# Designing an antibody Fv against a DUF6894 protein

The target was a DUF6894 domain-containing protein from Allopontixanthobacter.

Target sequence: MTRYYFDLSNGSGFVRDLEGQLEESLLAATQAAIEGLRSVISGEINEGKAVSRSSFVSIRCEDSDEVTKVYFDDAVTILE

Starting Fv, numbered sequentially along each chain: VH: EVQLVESGGGLVQPGGSLRLSCAASGFTLSDYFMHWVRQAPGKGLEWVASILLDSDLTSYADSVKGRFTISADTSKNTAYLQMNSLRAEDTAVYYCARDPDFDSGDPNYFSLEYWGQGTLVTVSS VL: DIQMTQSPSSLSASVGDRVTITCRASQSISSKDLAWYQQKPGKAPKLLIYSASTLQSGVPSRFSGSRSGTDFTLTISSLQPEDFATYYCQQARSLLRRTFGQGTKVELK

This is the structural model for those sequences.
């Protein structure tokens, strides 16, 4: 178990995750980030707010500075 | 309208220190990712360090970690690179750079849209 | 850390030639994480393409970018005299790091 931090950018600001969450692996953290981003987007839709296609979650690991990002397109598919 | 101007380069002995400045105009520095990128004579580009000041986030290339410190002074709208324990291989032109403007709803991307002119650092006896 | 390997390291070409430069990522990255730069001697790099395939404002349409898996390609459809330069790819998989390929020098044949 390693602590991962999930920083959010949703088009109006950048919010640092100061608490983090324990996850089994980077793969598990990545899946959690996708689900979290999808939840944020769903909430914005439910409230009638604008949703940014530029939204992402940045994943930081307590054992390393190296992070990955999950993007809007990882969480939501929009058909034209 | 966006401008970045580096200064502080010069000749320094191995083991010495220098502080580079990147004076920004046309935007508020603390709102953007700011980067230092260097290029040794005849060589390619090497990323050195980055900062997002409002979030207290910094990152460094392994080659400079522990020796270099990126910082900023919001009252002067200026970023800095403090370089300590300098080595011959640190000889390079040092550029500062900034990520693109973001509008709400635009695609999110991470690139270096604005660059300064560079300042030369020479580490030699 | 992710390494970006460019090929070729250099090439010679004539005005009017189609030029292709490839950058391979050591791990999978999003197209949004990939940019291309042009640099002429004595000048700062200039952003050409961001998000793998989107042209920066003011960049001629003869430049294009594409992706196949971990391979990213910069194409110049008809080389012009002002296109003789060194080209770099750059990745941004993490929030802060911006790692460059080693560069490809395009020279007049």
């Amino acid at each position: 178990m390693t602590r991962y931090y999930f920083d959010l950018s949703n088009g109006s600001g950048f919010v640092r995750d100061l608490e983090g969450q324990l996850e089994e692996s980077l793969l598990a953290a990545t899946q959690a980030a996708i689900e979290g981003l999808r939840s944020v987007i769903s909430g914005e839709i439910n409230e009638g707010k604008a949703v940014s296609r530029s939204s992402f979650v940045s994943i930081r690991c307590e054992d390393s500075d190296e992070v990955t990002k999950v993007y809007f397109d990882d969480a939501v598919t929009i058909l034209e | 309208e966006v401008q970045l101007v580096e200064s502080g380069g010069g000749l320094v002995q191995p083991g010495g220190s220098l502080r580079l400045s990147c004076a920004a105009s046309g935007f508020t520095l603390s709102d953007y990712f700011m980067h230092w990128v260097r290029q040794a004579p005849g060589k390619g580009l090497e990323w050195v360090a980055s900062i997002l000041l409002d979030s207290d986030l910094t990152s460094y290339a392994d080659s400079v970690k522990g020796r270099f410190t990126i910082s900023a002074d919001t009252s002067k709208n200026t970023a800095y690179l403090q370089m300590n324990s300098l080595r011959a291989e640190d000889t390079a032109v040092y550029y500062c750079a900034r990520d693109p403007d973001f509008d709400s709803g635009d695609p999110n991307y991470f690139s270096l849209e604005y660059w300064g002119q560079g300042t030369l650092v020479t580490v030699s006896s | 850390d992710i390494q970006m390997t460019q090929s070729p390291s250099s090439l010679s070409a004539s005005v009017g030639d189609r030029v292709t430069i490839t950058c391979r990522a050591s791990q999978s990255i999003s197209s949004k994480d990939l940019a291309w730069y042009q640099q002429k001697p004595g000048k700062a790099p200039k952003l050409l393409i961001y998000s793998a395939s989107t042209l920066q404002s003011g960049v001629p349409s003869r430049f294009s970018g594409s992706r196949s898996g971990t391979d990213f390609t910069l194409t110049i459809s008809s080389l012009q005299p002002e296109d003789f330069a060194t080209y770099y790819c750059q990745q941004a998989r993490s929030l802060l790091r911006r790692t460059f390929g080693q560069g490809t020098k395009v020279e007049l044949k």

All structures and binding outcomes described here came from computation, and none was measured.

## Light CDR3 and the neighbouring loops

The first step paired heavy G105S with light L95H. Heavy Gly105, in CDR3, only grazed target Ser54, while light Leu95, also in CDR3, lay against target Phe14, Phe56 and Ser58. The predicted binding verdict was much worse than for the starting design. The variant could not be placed reliably, so its contacts were unknown. Polar histidine may have been a poor substitute for leucine beside two phenylalanines.

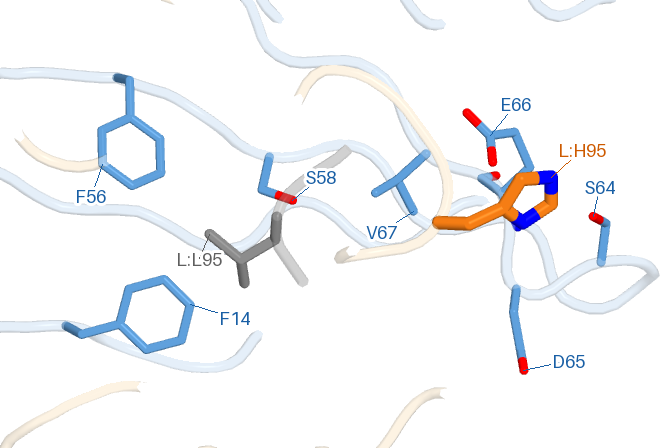
Light L95H is overlaid on the earlier pose near target Phe14, Phe56 and Ser58, with the old side chain gray, the new one orange and target residues blue. The close-ups each come from a single predicted structure, whose polar contacts are dashed; the discussion ignores those that don't recur across predictions.

Next came light S30W and light L95A. Ser30, in CDR1, rested against target Tyr71, and Leu95 covered the phenylalanine patch. Applied to the starting binder, the pair was predicted to be highly detrimental, and no trustworthy pose emerged. Alanine could have left the patch uncovered, or tryptophan could have crowded Tyr71.

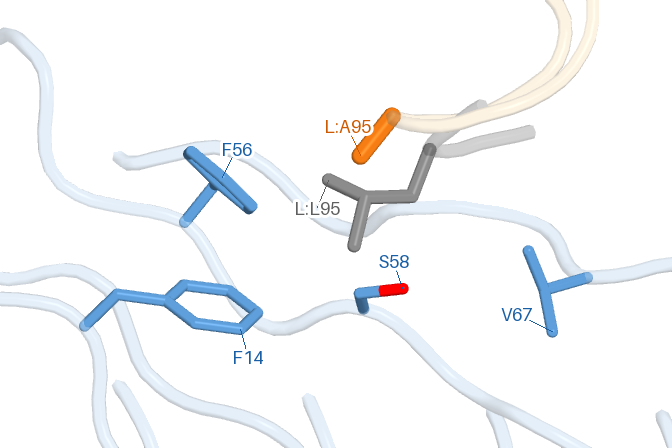
Light L95A is overlaid on the earlier pose beside target Phe14, Phe56 and Ser58.

The third step combined heavy D103T with light S30N. Heavy Asp103, in CDR3, had no steady partner, and light Ser30 touched target Tyr71. Per the model, these mutations probably boosted affinity, and the variant became the current lead. Heavy Thr103 brushed target Ser9, Gly11 and Gly13, while light Asn30 stayed against Tyr71. Elsewhere, heavy Phe102 gained contact with target Phe56, and the heavy Gly105 backbone hydrogen-bonded to target Ser54. Removing a charge may have let heavy CDR3 settle closer, although neither mutation was tested alone.

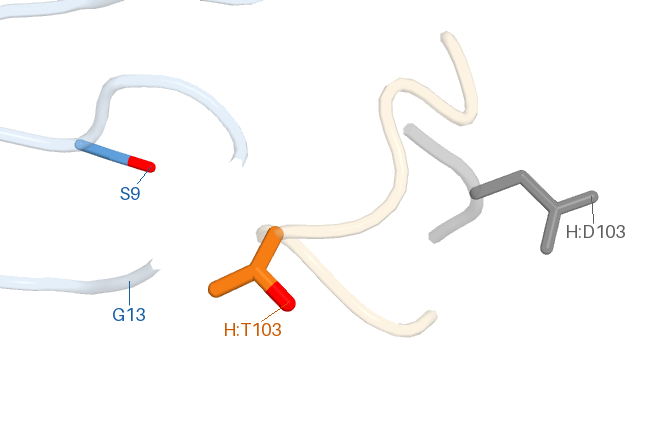
Heavy D103T appears near target Ser9 and Gly13, with the old binder overlaid on the new pose.

Heavy S59F and light L95M followed. Heavy Ser59, in CDR2, hydrogen-bonded to target Asp65, and light Leu95 still met target Phe14, Phe56 and Ser58. Carrying both mutations, the binder was predicted to interact far more weakly than the current lead, and its position was uncertain. Methionine is hydrophobic, so leucine's branched shape may have mattered. However, phenylalanine also removed the hydroxyl that had engaged Asp65.

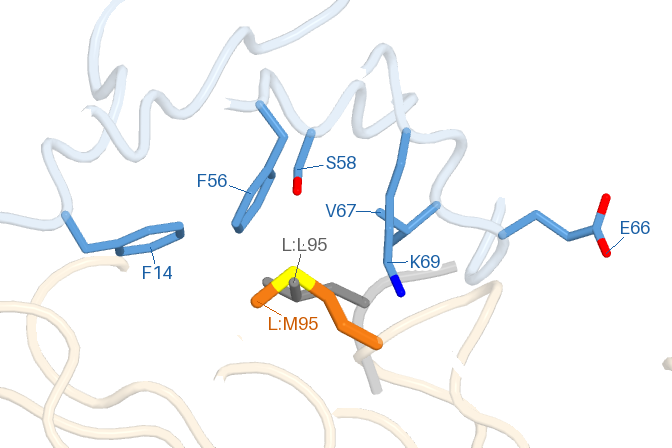
Light L95M is shown with target Phe14, Phe56 and Ser58.

The fifth step made light S94F and light L95S. Ser94 touched target Val67 and bonded through its backbone to target Lys69, next to Leu95 on the aromatic patch. Against the current lead, computed binding was far weaker, with no dependable pose. A small polar serine probably covered the aromatic rings poorly, and a bulky residue at 94 may have displaced the loop.

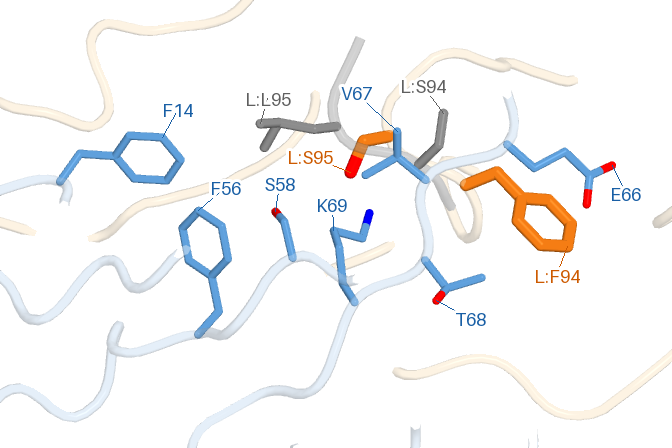
Light L95S and S94F are shown with target Phe14, Phe56, Val67 and Lys69.

Light R93P was then paired with light S94I. Arg93 lay along target Thr68 and hydrogen-bonded to it, and also bonded backbone to backbone with target Lys69. Ser94 contacted target Val67 and Lys69. The modelled verdict was much worse binding. Pro93 only skimmed target residues 67 to 69, Ile94 kept Val67 but lost the Lys69 bond, and heavy Ser59 lost its bond to target Asp65. Proline lacks a backbone NH and restricts loop shape, which plausibly disrupted pairing with the target strand.

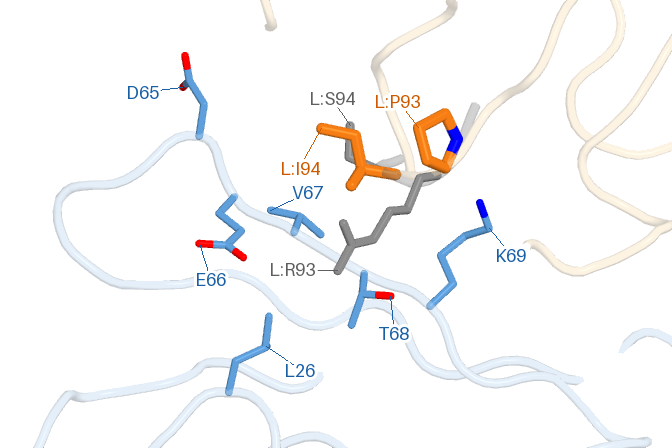
Light S94I and R93P are shown beside target Val67, Thr68 and Lys69.

## The interface edges and the aromatic patch

The seventh step introduced heavy S55G and light K32A. Heavy Ser55, in CDR2, touched target Phe14 and bonded through its backbone to target Arg16. Light Lys32, in CDR1, lay against target Tyr71 and formed a salt bridge with target Asp73. These mutations were predicted to be detrimental to binding. Heavy Gly55 kept only the Arg16 bond, light Ala32 kept only the Tyr71 contact, and heavy Gly105 lost its bond to target Ser54. The missing salt bridge and reduced packing could both have contributed.

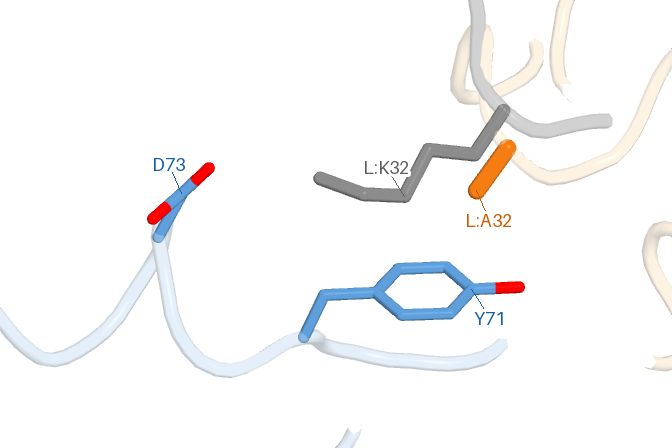
Light K32A is shown with target Tyr71 and Asp73.

Heavy F102V came with light L95K. Both original residues contacted target Phe14 and Phe56, and light Leu95 also reached target Ser58. Per the model, the pair probably lowered affinity sharply, leaving no credible pose. Valine offers less surface than phenylalanine, and lysine would bring a charge into a nonpolar site. Every replacement of light Leu95 so far had fared very poorly, suggesting an anchoring role, although each had a companion mutation.

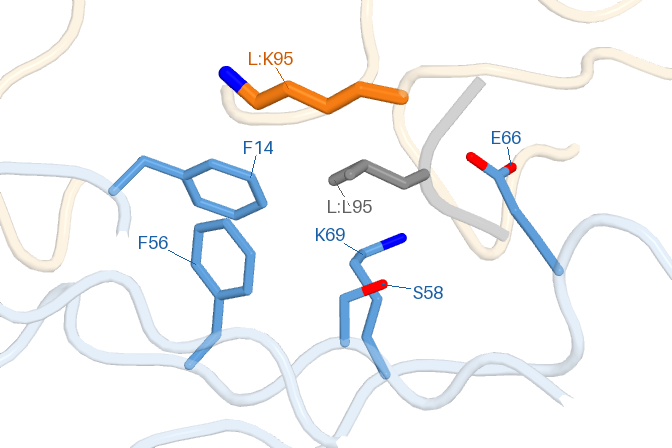
Light L95K is overlaid on the earlier pose near target Phe14, Phe56 and Ser58.

## The two CDR3 loops

The ninth step made heavy D106N and heavy Y109N. Asp106 had only marginal contact with target Ser54, whereas Tyr109 leaned on that serine and hydrogen-bonded to its backbone. With these mutations, the predicted interaction was stronger than that of the current lead, so both were carried forward. Heavy Asn106 now bonded through its backbone to Ser54, heavy Gly105 lost its equivalent bond, and heavy Asn109 had no steady partner. The contacts alone did not explain the gain. Shedding another negative charge near an acidic target may have helped.

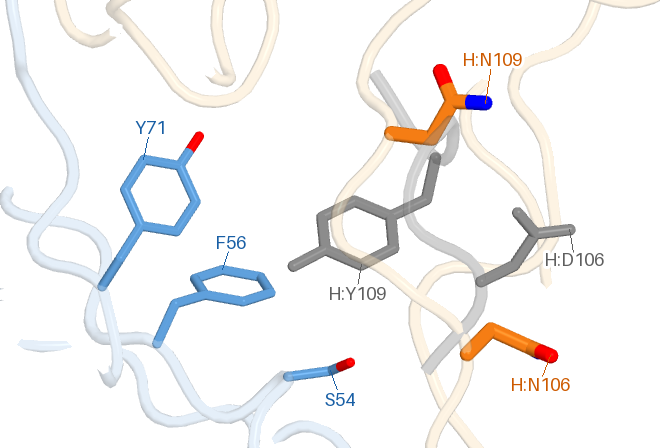
Heavy Y109N and D106N are shown with target Ser54, Phe56 and Tyr71.

Heavy G105A and light R93L were tried next. Heavy Gly105 now had no persistent contact, while light Arg93 lay against target Thr68 and made backbone bonds with target Lys69. Compared with the current lead, predicted binding was weaker. Heavy Ala105 grazed target Ser52 and Ser54. Light Leu93 kept the Thr68 contact and some bonding to Lys69, but lost the backbone-to-backbone link. Looser strand pairing or the loss of glycine's flexibility could have been responsible.

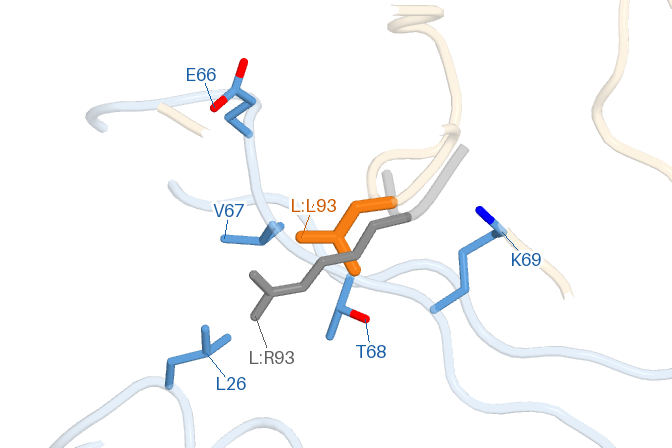
Light R93L is shown beside target Thr68 and Lys69.

The eleventh step combined heavy T103V and heavy F110M. Thr103 lacked a steady partner, while Phe110 spanned target Phe56, Lys69 and Tyr71. The computed verdict was a large decline in binding. Heavy Val103 gained a backbone bond with target Gly13, but heavy Met110 reached only Phe56, and heavy Asn106 and Asn108 both let go of target Ser54. A flexible methionine probably could not replace the broad ring that had supported the loop.

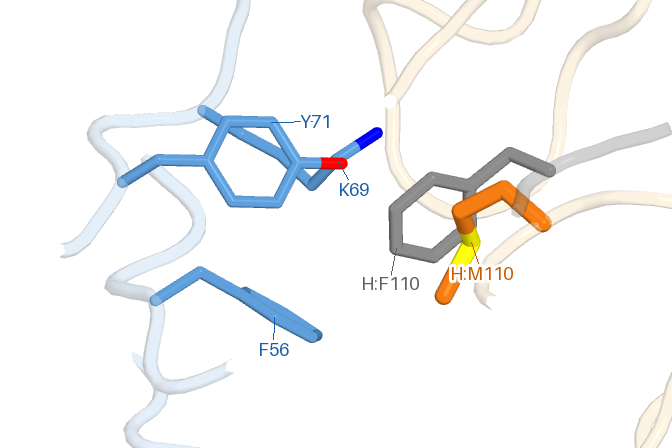
Heavy F110M is shown with target Phe56, Lys69 and Tyr71.

## Around target Lys69 and Tyr71

Light D33W was paired with light S94V. Asp33, in CDR1, formed a salt bridge with target Lys69 and both touched and hydrogen-bonded to target Tyr71. The Ser94 backbone also bonded to Lys69. Applied to the current lead, the mutations were predicted to be strongly detrimental, and the binder's placement became unreliable. Tryptophan could not supply the negative charge that had complemented Lys69, and branched valine may have strained light CDR3.

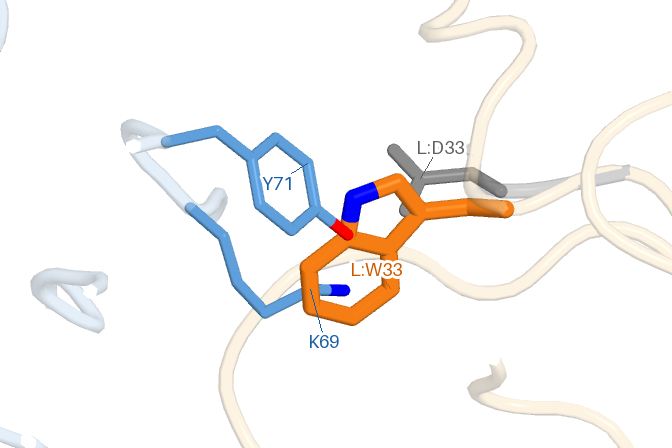
Light D33W is overlaid on the earlier pose beside target Lys69 and Tyr71.

The thirteenth step made heavy F110G and light D33Y. Both original residues engaged target Lys69 and Tyr71, the phenylalanine through packing that extended to target Phe56, and the aspartate mainly through polar bonds. Per the model, affinity probably fell greatly, and no convincing pose was found. Glycine would leave a gap and tyrosine would remove the salt bridge, so this site likely lost both kinds of support.

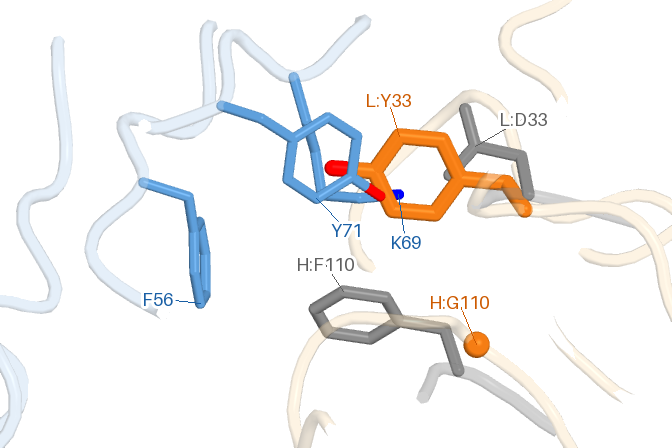
Light D33Y and heavy F110G are overlaid on the earlier pose near target Phe56, Lys69 and Tyr71.

## Contacts around target Ser54 and Arg16

Heavy G105K and heavy N108F followed. Gly105 had no steady contact, while Asn108 hydrogen-bonded to the backbone of target Ser54 and touched both that residue and target Tyr71. Carrying these mutations, the binder was expected to interact more weakly than the current lead. Heavy Lys105 skimmed target Ala50 and Ser52, and heavy Phe108 kept only nonbonded contact with Ser54. Heavy framework Lys65 also lost a salt bridge to target Asp65. The exposed backbone at Ser54 probably suited an amide better than a ring.

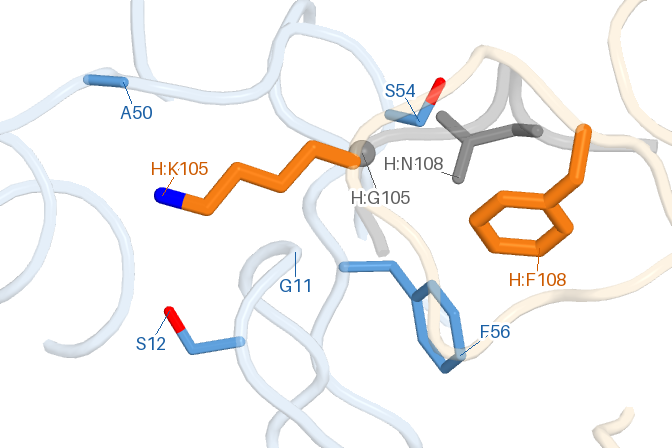
Heavy N108F and G105K appear near target Ala50, Ser54 and Phe56, with the old binder overlaid on the new pose.

The fifteenth step joined heavy S55A with light R97Y. Heavy Ser55 contacted target Phe14 and Arg16, and light Arg97, in CDR3, sat at the fringe of target Asp65 and Glu66. Relative to the current lead, modelled binding was weaker. Heavy Ala55 preserved the serine's contacts, while light Tyr97 had no lasting partner. So little changed that the reason was unclear, though the arginine may have attracted those acidic residues from a distance.

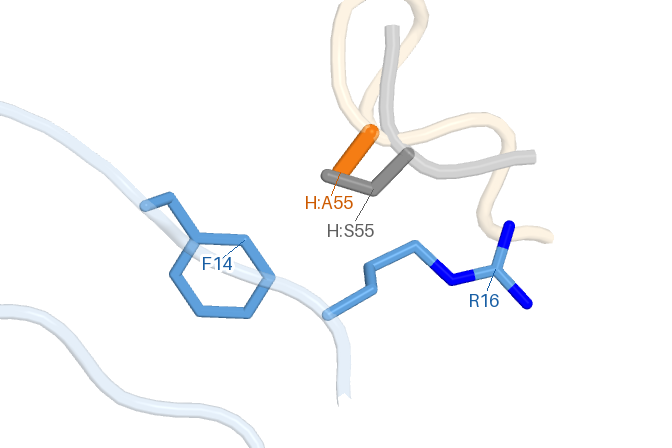
Heavy S55A is shown with target Phe14 and Arg16.

Heavy S55D was then combined with heavy F110I. Ser55 touched target Phe14 and bonded to target Arg16, while Phe110 covered target Phe56, Lys69 and Tyr71. The predicted verdict was far worse binding. Heavy Asp55 formed a salt bridge with Arg16 but gave up the backbone bond and the Phe14 contact. Heavy Ile110 no longer reached Tyr71, heavy Asn108 lost Tyr71 too, and both heavy Asn106 and Asn108 lost their bonds to target Ser54. As with methionine, a nonaromatic residue at 110 seemed to unsettle the loop, and the new salt bridge did not compensate.

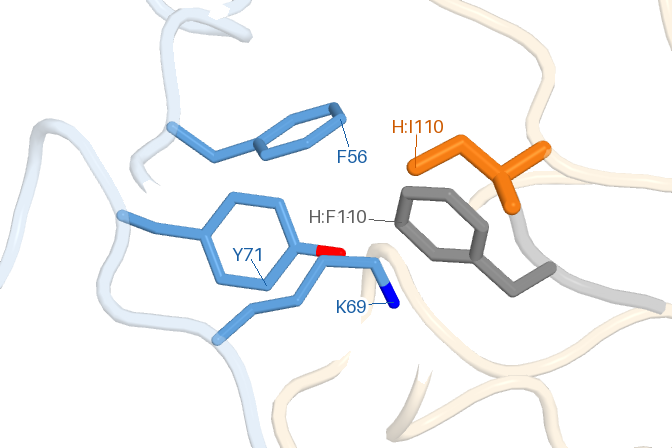
Heavy F110I is shown with target Phe56, Lys69 and Tyr71.

## What the target wants from a binder

The best design came from the ninth step and carried heavy D103T, D106N and Y109N with light S30N. It was predicted to bind far better than the starting Fv, with moderate confidence in the interface.

Final sequence: VH: EVQLVESGGGLVQPGGSLRLSCAASGFTLSDYFMHWVRQAPGKGLEWVASILLDSDLTSYADSVKGRFTISADTSKNTAYLQMNSLRAEDTAVYYCARDPDFTSGNPNNFSLEYWGQGTLVTVSS VL: DIQMTQSPSSLSASVGDRVTITCRASQSINSKDLAWYQQKPGKAPKLLIYSASTLQSGVPSRFSGSRSGTDFTLTISSLQPEDFATYYCQQARSLLRRTFGQGTKVELK

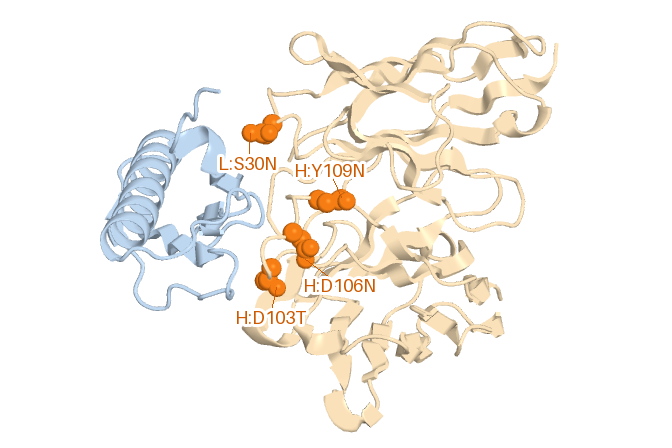
The final complex shows the target in pale blue, the binder in pale orange and the side chains changed from the start as orange spheres.

Because mutations came in pairs, individual roles remained inferences. The predictions favored hydrophobic cover for target Phe14 and Phe56, supplied by leucine at light 95 and phenylalanine at heavy 102, with heavy Leu52 and Leu57 also meeting Phe14. They favored an aromatic ring at heavy 110 to span target Phe56, Lys69 and Tyr71.

Around this core, they favored aspartate at light 33 for target Lys69, lysine at light 32 for target Asp73, and an amide at heavy 108 for the target Ser54 backbone. Light Ala92, Arg93 and Ser94 held Lys69 through their backbones. Heavy 103, 106 and 109 and light 30 accepted neutral polar residues, while serine remained preferred at heavy 55 and glycine at heavy 105.

The predictions argued against replacing light Leu95 or heavy Phe110, even with other hydrophobic residues. They also disfavored aromatics at light 33, proline or bulkier residues at light 93 and 94 respectively, and gaining a peripheral bond at the expense of central packing.